Designing a minibinder against a DUF4352 protein

The target was a DUF4352 domain-containing protein from Actinomycetota, possibly just one domain of it.

Target sequence: MADWVTISALSTAGGTLALAGVTLASVRSANRAARVAEQSLLAGQRPLLVPSRTEDPAIKVGFQDDVWFYVPGGQGTASATDAAVYFVISVRNVGTGIAVLHGWHLFPEIQLGADMLPTPLADFTMLTRDLYVAPDDVGFWQGSFRDPGSDGYRAARRAVEEPQRMSIDILYGDFEGGQRVISRFLLAPRETDEGLRWYAGVGRHWNVDRPDPRGR

Starting minibinder, 68 residues: GDDDEDDRERYRLERIRRILIHLQDKIEYKRDNGADPDRIRRLRTLYAKLLAYYAQRVAEFEDDDDDD

Predicted structure:
Amino acid sequence: MADWVTISALSTAGGTLALAGVTLASVRSANRAARVAEQSLLAGQRPLLVPSRTEDPAIKVGFQDDVWFYVPGGQGTASATDAAVYFVISVRNVGTGIAVLHGWHLFPEIQLGADMLPTPLADFTMLTRDLYVAPDDVGFWQGSFRDPGSDGYRAARRAVEEPQRMSIDILYGDFEGGQRVISRFLLAPRETDEGLRWYAGVGRHWNVDRPDPRGR
Amino acid sequence: GDDDEDDRERYRLERIRRILIHLQDKIEYKRDNGADPDRIRRLRTLYAKLLAYYAQRVAEFEDDDDDD
């Protein structure tokens, strides 16, 4: 016959171990729920920029030298003056989080193809002014070339004056500076009854901080 | 902590602060221009979440600086 003290001690130890096990599982469950909530918040904060739609409101975009452009939805601007070569793209954020624009790179000709690669991060021109696009909202990207002695200025100016289709890589991310994306936009010129217009398109998006389905 | 890490955190916090100002301005603009109430509500929800996150991060950063 088992000793009552021994049976009581084993039952107490079993109860204590079971309670400790439930307590540990509860802590691990709470930590797991916190990680899931954080991941949900971050996933819900992913920006994605595309050209704005034709029906989106026009935007008025100014440059630091007091040059202004009125940019209808679905369009951009490419303009060469004595002062500089100016570019604007009207964009829309179809993601669920704010887009924070970091940089850009202009190709003075269209860049498409199966072997196409994004602009290397080191080659981006970084924005000197913060640009943001709230989710489900219209915003813009702007850039300019101001040094007539640079190869970039001369190539950009020629592309505008011919006029020629161009590509622009825009680097942007979330509110923490992560979940970064490179999006390749297109500016395509069209003659209209109202003069030359520049229509915006998008060709491809690349993930910077996550695997891309088409490669690393 | 490391001075380089403190500087990076200050930069990240300043960016979030600028984003909050941008969202506040957008919410006011859309309200004043009769935007869809559901879109305004979604922006307010985002603002509130980001503000709470920002306030927590600022408190944690300031507490670490006081300990130095």
């Amino acid at each position: 016959m088992a000793d009552w003290v021994t049976i009581s001690a084993l039952s107490t130890a079993g109860g204590t171990l079971a309670l400790a096990g439930v307590t540990l599982a509860s802590v691990r469950s709470a930590n797991r729920a916190a990680r899931v909530a954080e991941q949900s918040l971050l996933a819900g904060q992913r920006p994605l920029l595309v050209p704005s739609r034709t029906e989106d409101p026009a935007i008025k975009v100014g440059f630091q030298d007091d040059v202004w452009f009125y940019v209808p939805g679905g369009q951009g601007t490419a303009s060469a003056t004595d002062a500089a070569v100016y570019f604007v793209i009207s964009v829309r954020n179809v993601g669920t989080g704010i887009a924070v624009l970091h940089g850009w790179h202009l190709f003075p000709e269209i860049q498409l193809g199966a072997d196409m690669l994004p602009t290397p991060l080191a080659d981006f021109t970084m924005l000197t002014r913060d640009l943001y696009v709230a989710p489900d909202d219209v915003g813009f990207w702007q850039g300019s070339f101001r040094d007539p002695g640079s190869d970039g200025y001369r190539a950009a100016r020629r592309a505008v004056e011919e006029p020629q289709r161009m590509s622009i890589d825009i680097l942007y991310g979330d509110f923490e500076g992560g979940q970064r994306v490179i999006s390749r936009f297109l500016l395509a010129p069209r003659e209209t009854d109202e003069g030359l217009r520049w229509y915006a398109g998008v060709g491809r998006h690349w993930n910077v901080d996550r695997p891309d389905p088409r490669g690393r | 902590g490391d001075d380089d890490e403190d500087d990076r955190e200050r930069y990240r916090l300043e960016r979030i602060r600028r984003i909050l100002i941008h969202l506040q301005d957008k919410i006011e603009y859309k309200r004043d221009n009769g935007a869809d109430p559901d879109r305004i509500r979604r922006l307010r929800t985002l603002y509130a979440k980001l503000l709470a996150y920002y306030a927590q991060r600022v408190a944690e950063f300031e507490d670490d600086d006081d300990d130095d």

The site combined a hydrophobic patch (target I98, V100, Y132, P135 and F175) with acidic residues (target D130, D136, D137 and E176). The binder met it with two helices. All structures and outcomes here were computed predictions, and real binding may differ.

Each mutant was made from, and compared with, the best design so far, called the incumbent. Residues belong to the binder unless marked as the target's.

1. The first mutant combined R15H, L43F and L50I. R15 had hydrogen-bonded to the backbone of target F175 and E176, L43 had grazed target A134 and P135, and L50 had rested on target F175. Predicted affinity was far lower. No reliable binding arrangement emerged, so the damage could not be traced to one substitution.

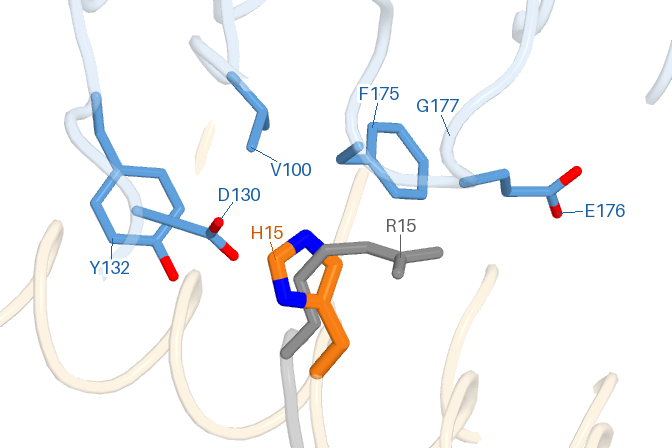
R15H is shown near target F175 and E176, with the old side chain gray, the new one orange and target residues blue. In every panel, a dashed line is a polar contact in that particular model; only those that persist from model to model count as bonds in the text.

2. K49Q replaced a second-helix lysine that lay against target L41. It was predicted to boost binding, and this mutant became the incumbent. Q49 contacted target L42 and hydrogen-bonded to target Q45, while Y53, R57 and E60 reached target R35 and L23 left target I98. A neutral amide may have suited this partly hydrophobic spot better than a charge.

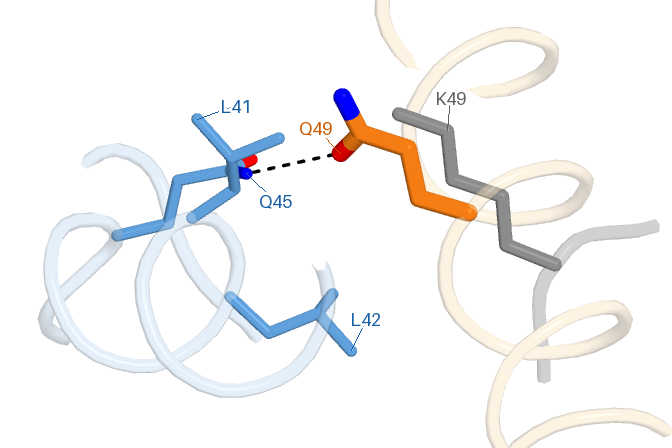
K49Q is shown with target L41, L42 and Q45.

3. R57H changed a second-helix arginine that touched target R35 and formed a salt bridge with target E176. The substitution was expected to hurt and was dropped. H57 made no lasting contact, and L43 and Y53 also lost contacts. Shorter and mostly uncharged, histidine probably gave up the bridge with nothing here to compensate.

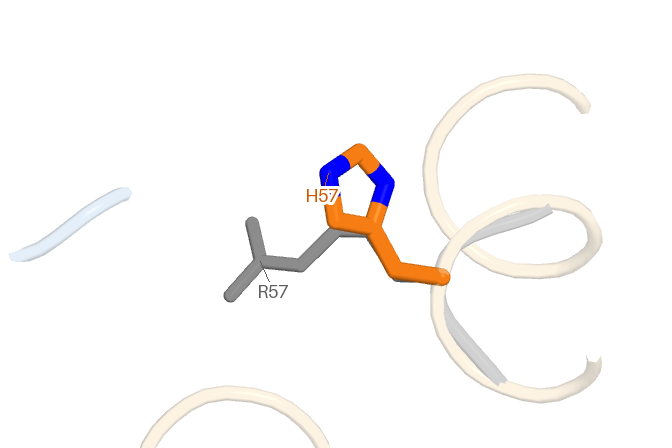
R57H is shown with the old binder laid onto the new pose and no target residue close enough to draw.

4. H22M, K30E and R42Y came together. H22 had leaned on target Y132, while K30 and R42 had paired with target D137 and D136, respectively. The set was predicted to diminish binding greatly. The binder could not be placed with confidence. Removing two positive charges and adding a negative one beside these aspartates was a plausible cause.

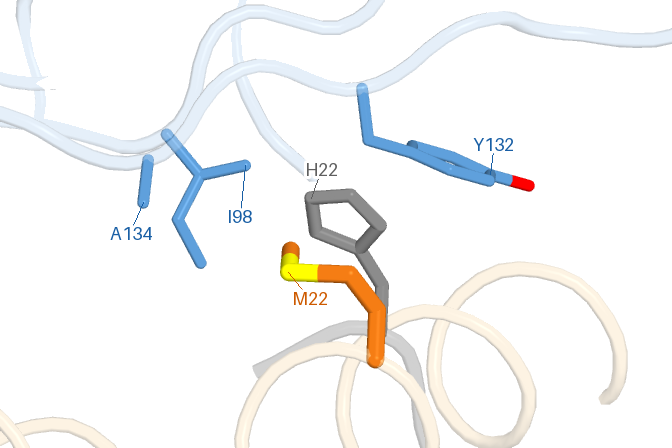
H22M is shown with target I98, Y132 and A134.

5. H22F, R39K and E60Q altered the histidine on target Y132 and the salt-bridge partners of target D136 and R35. Predicted affinity was higher, and all three were carried forward. F22 spanned target I98, Y132 and A134, and L23 regained target I98. K39 kept its bridge, whereas Q60, Y53 and R57 let go of target R35. The nonpolar ring probably covered the hydrophobic patch better, although it was never tested alone.

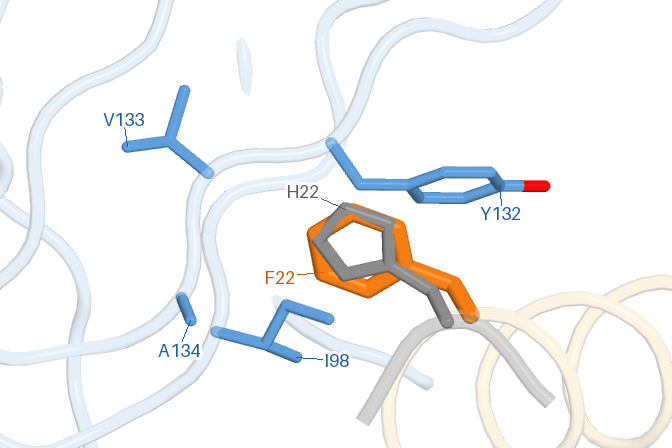
H22F is shown with target I98, Y132, V133 and A134.

6. F22I and K30R replaced that ring and the first-helix lysine paired with target D137. They were expected to hurt badly and were discarded. The binder shifted, I22 reached only target Y132, and I19 and L23 lost target V100 and I98, respectively. R30 kept the bridge and added a hydrogen bond to the backbone of target P135, so lost hydrophobic packing seemed the likelier cause.

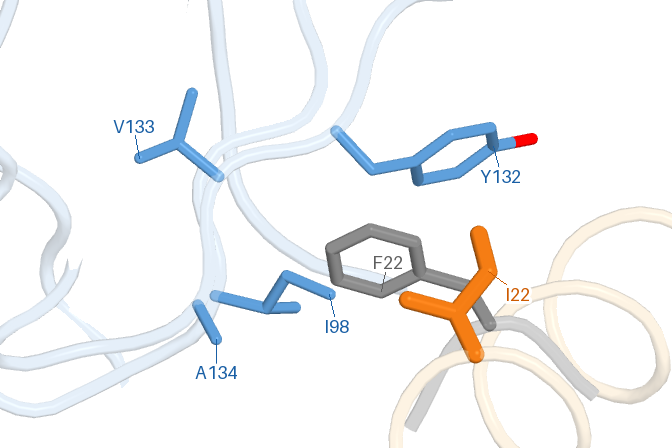
F22I is shown with target I98, Y132, V133 and A134.

7. K26R and D63E changed a first-helix lysine that lay against and paired with target D137, and an aspartate with no regular partner. The pair was predicted to boost binding, giving a new incumbent. R26 retained the salt bridge, E63 stayed free, and Q49 lost its hydrogen bond to target Q45. These contacts did not explain the gain.

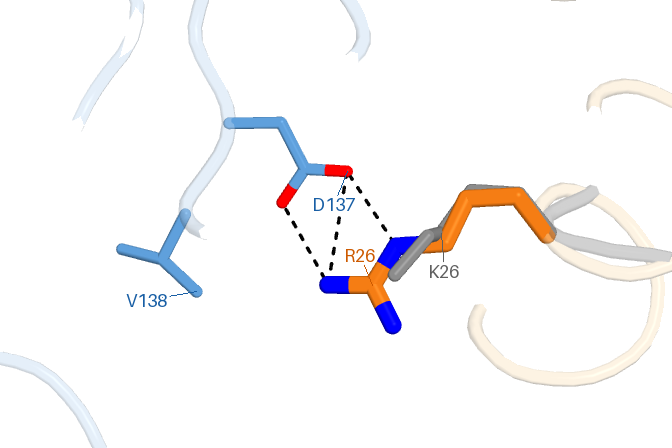
K26R is shown with target D137 and V138, the old binder laid onto the new pose.

8. Q56R and R57H altered second-helix neighbors, the first touching target R35 and the second bridging to target E176. Predicted affinity was about the same, so the incumbent stayed. R56 paired with target E38 but sat near the like-charged target R35. H57 hydrogen-bonded to target E38, which Y53 also reached. These gains may have offset the lost bridge, unlike in mutant 3.

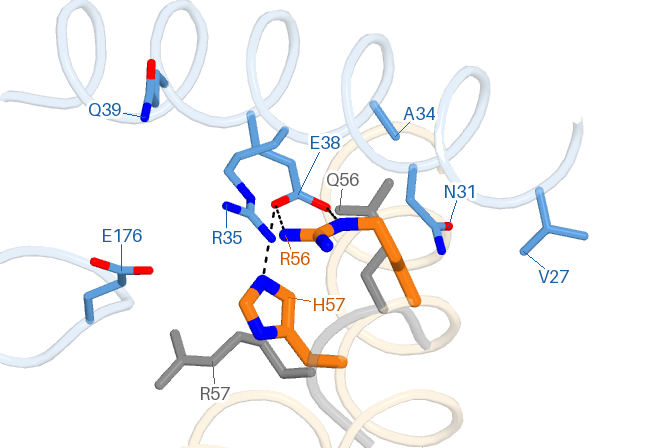
Q56R and R57H are shown with target R35, E38, Q39 and E176.

9. R10K and I21V affected first-helix residues with no persistent target contact. They were expected neither to help nor to hurt, and were not kept. The binder shifted and Q49 regained its bond to target Q45, but neither new side chain engaged the target.

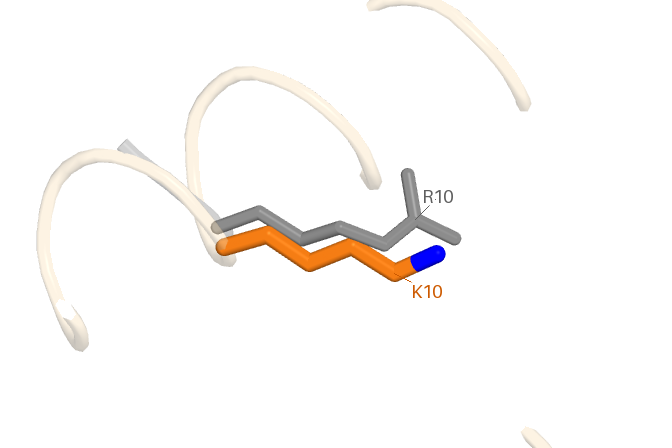
R10K is shown with no target residue close enough to draw.

10. Y47F and E62L replaced second-helix residues that also lacked stable partners on the target. Predicted binding hardly moved, and the incumbent stood. Neither replacement found a contact, so the added hydrophobicity presumably had nothing to work on.

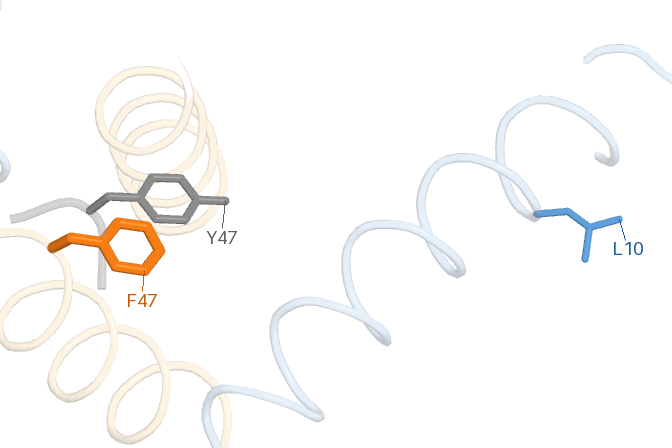
Y47F is shown with target L10.

11. This mutant combined R10K, Y54F and Q56R. Of the old residues, only Q56 had a consistent contact, with target R35. Expected affinity stayed level, and none was adopted. As the binder shifted, R56 kept that contact and bridged to target E38. Repulsion between the two arginines may have cancelled the benefit.

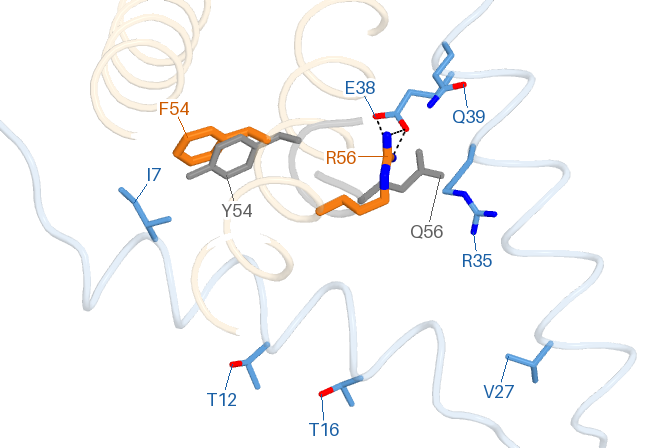
Q56R and Y54F are shown with target residues including R35, E38 and Q39.

12. D25N, A55Q and E62A changed three positions with no firm hold on the target. They were predicted to leave binding much as it was, and were set aside. The new residues were equally unengaged, suggesting that the two lost negative charges mattered little.

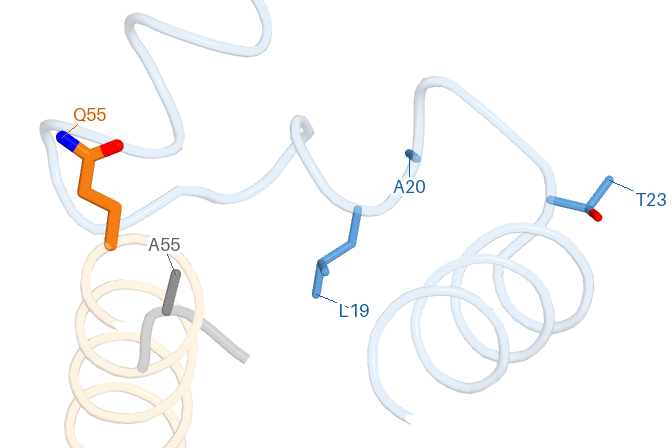
A55Q is shown with target L19, A20 and T23.

13. Q56R alone replaced the glutamine resting on target R35. Predicted affinity was essentially unchanged, and Q56 stayed. In a shifted pose, R56 only brushed target E38, while Y53 settled against it. The bridge seen in mutants 8 and 11 thus appeared undependable.

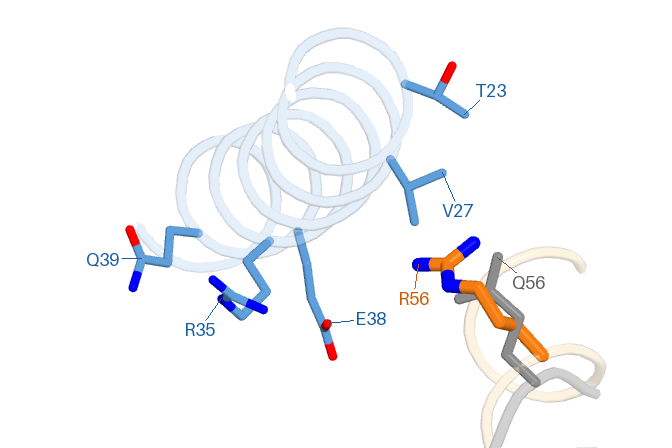
Q56R is shown with target R35, E38 and Q39.

14. R15P, E28D and L43E came together. R15 had hydrogen-bonded to the backbone of target E176, E28 had no regular partner, and L43 had sat on target P135. This mutant was predicted to diminish binding sharply and was rejected. The binder moved, P15 made no lasting contact, I16 lost target F175, and E43 lay near target D137. Proline probably disturbed the first helix while glutamate repelled the aspartate, but their effects were not separated.

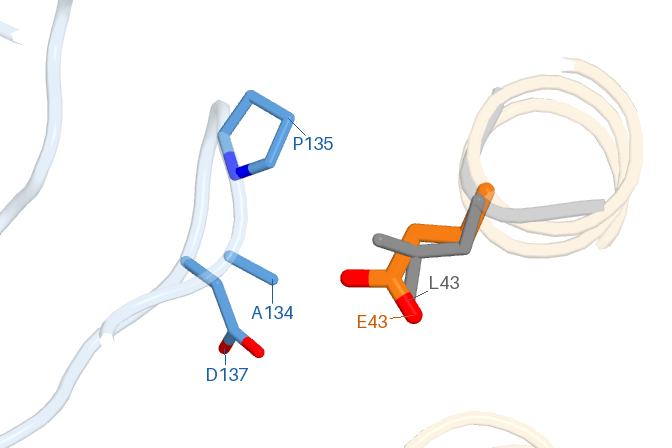
L43E is shown with target A134, P135 and D137, the old binder laid onto the new pose.

15. A55K, E63A and D68N altered the second helix and the tail, where none of the three had held the target. Predicted affinity was comparable, leaving the incumbent in place. The replacements stayed uninvolved, so charge at these positions seemed unimportant.

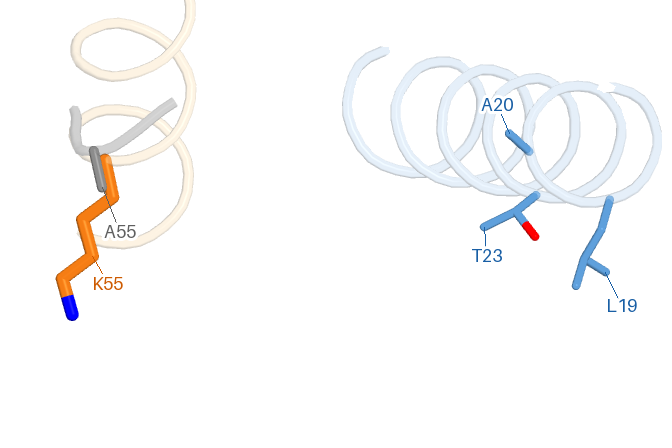
A55K is shown with target L19, A20 and T23.

16. R10K alone exchanged an arginine without a stable target contact for another positive residue. No appreciable change in binding was expected, and R10 remained. K10 found no partner. The bond from Q49 to target Q45 returned, as in several other neutral mutants, suggesting that it added little.

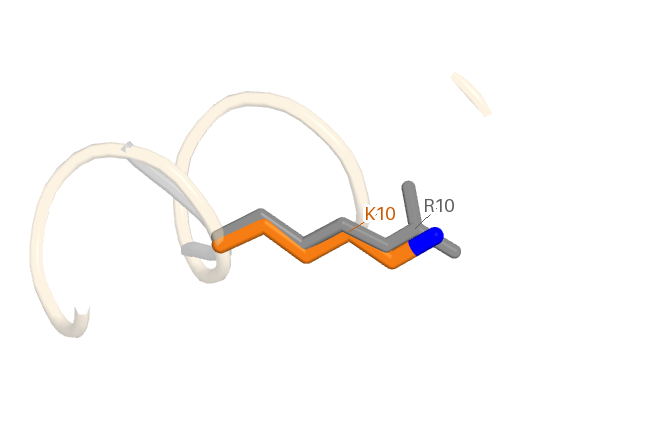
R10K is shown without target residues, none being close enough to draw.

The best design was mutant 7, carrying H22F, K26R, R39K, K49Q, E60Q and D63E. Its interface was modelled with confidence, and its predicted affinity was far higher than that of the starting design.

Final sequence: GDDDEDDRERYRLERIRRILIFLQDRIEYKRDNGADPDKIRRLRTLYAQLLAYYAQRVAQFEEDDDDD

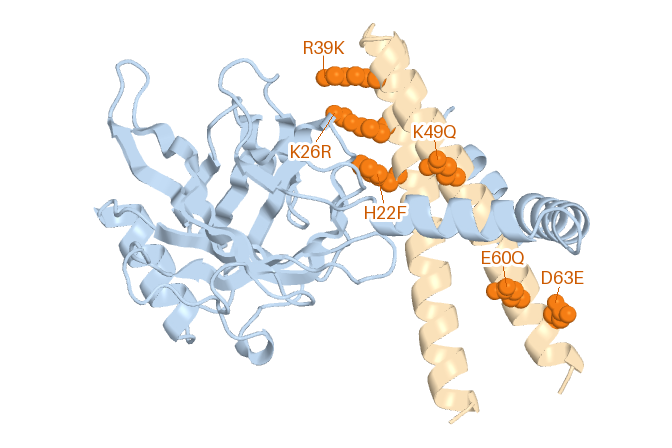
The final complex is shown with the target pale blue, the binder pale orange and side chains that differ from the start as orange spheres.

Overall, the predictions favored a hydrophobic center. I16, I19, F22 and L23 covered target I98, V100, Y132, A134 and F175, while L43 and L46 met target P135 and L50 and Y53 met target F175. Phenylalanine appeared to suit position 22 best, although that position always changed alongside others. At position 49, neutral glutamine was preferred to lysine.

Around this center, the favored designs faced the target's acids with positive side chains: R26 and K30 at target D137, K39 and R42 at target D136, and R15 and R57 at the backbone and side chain of target E176, respectively.

The predictions argued against losing the R57 bridge without compensation. On the evidence of combined substitutions, they also disfavored acidic residues near target D137, methionine or isoleucine at position 22, and histidine or proline at position 15. Mutants changed only outside the interface made little predicted difference.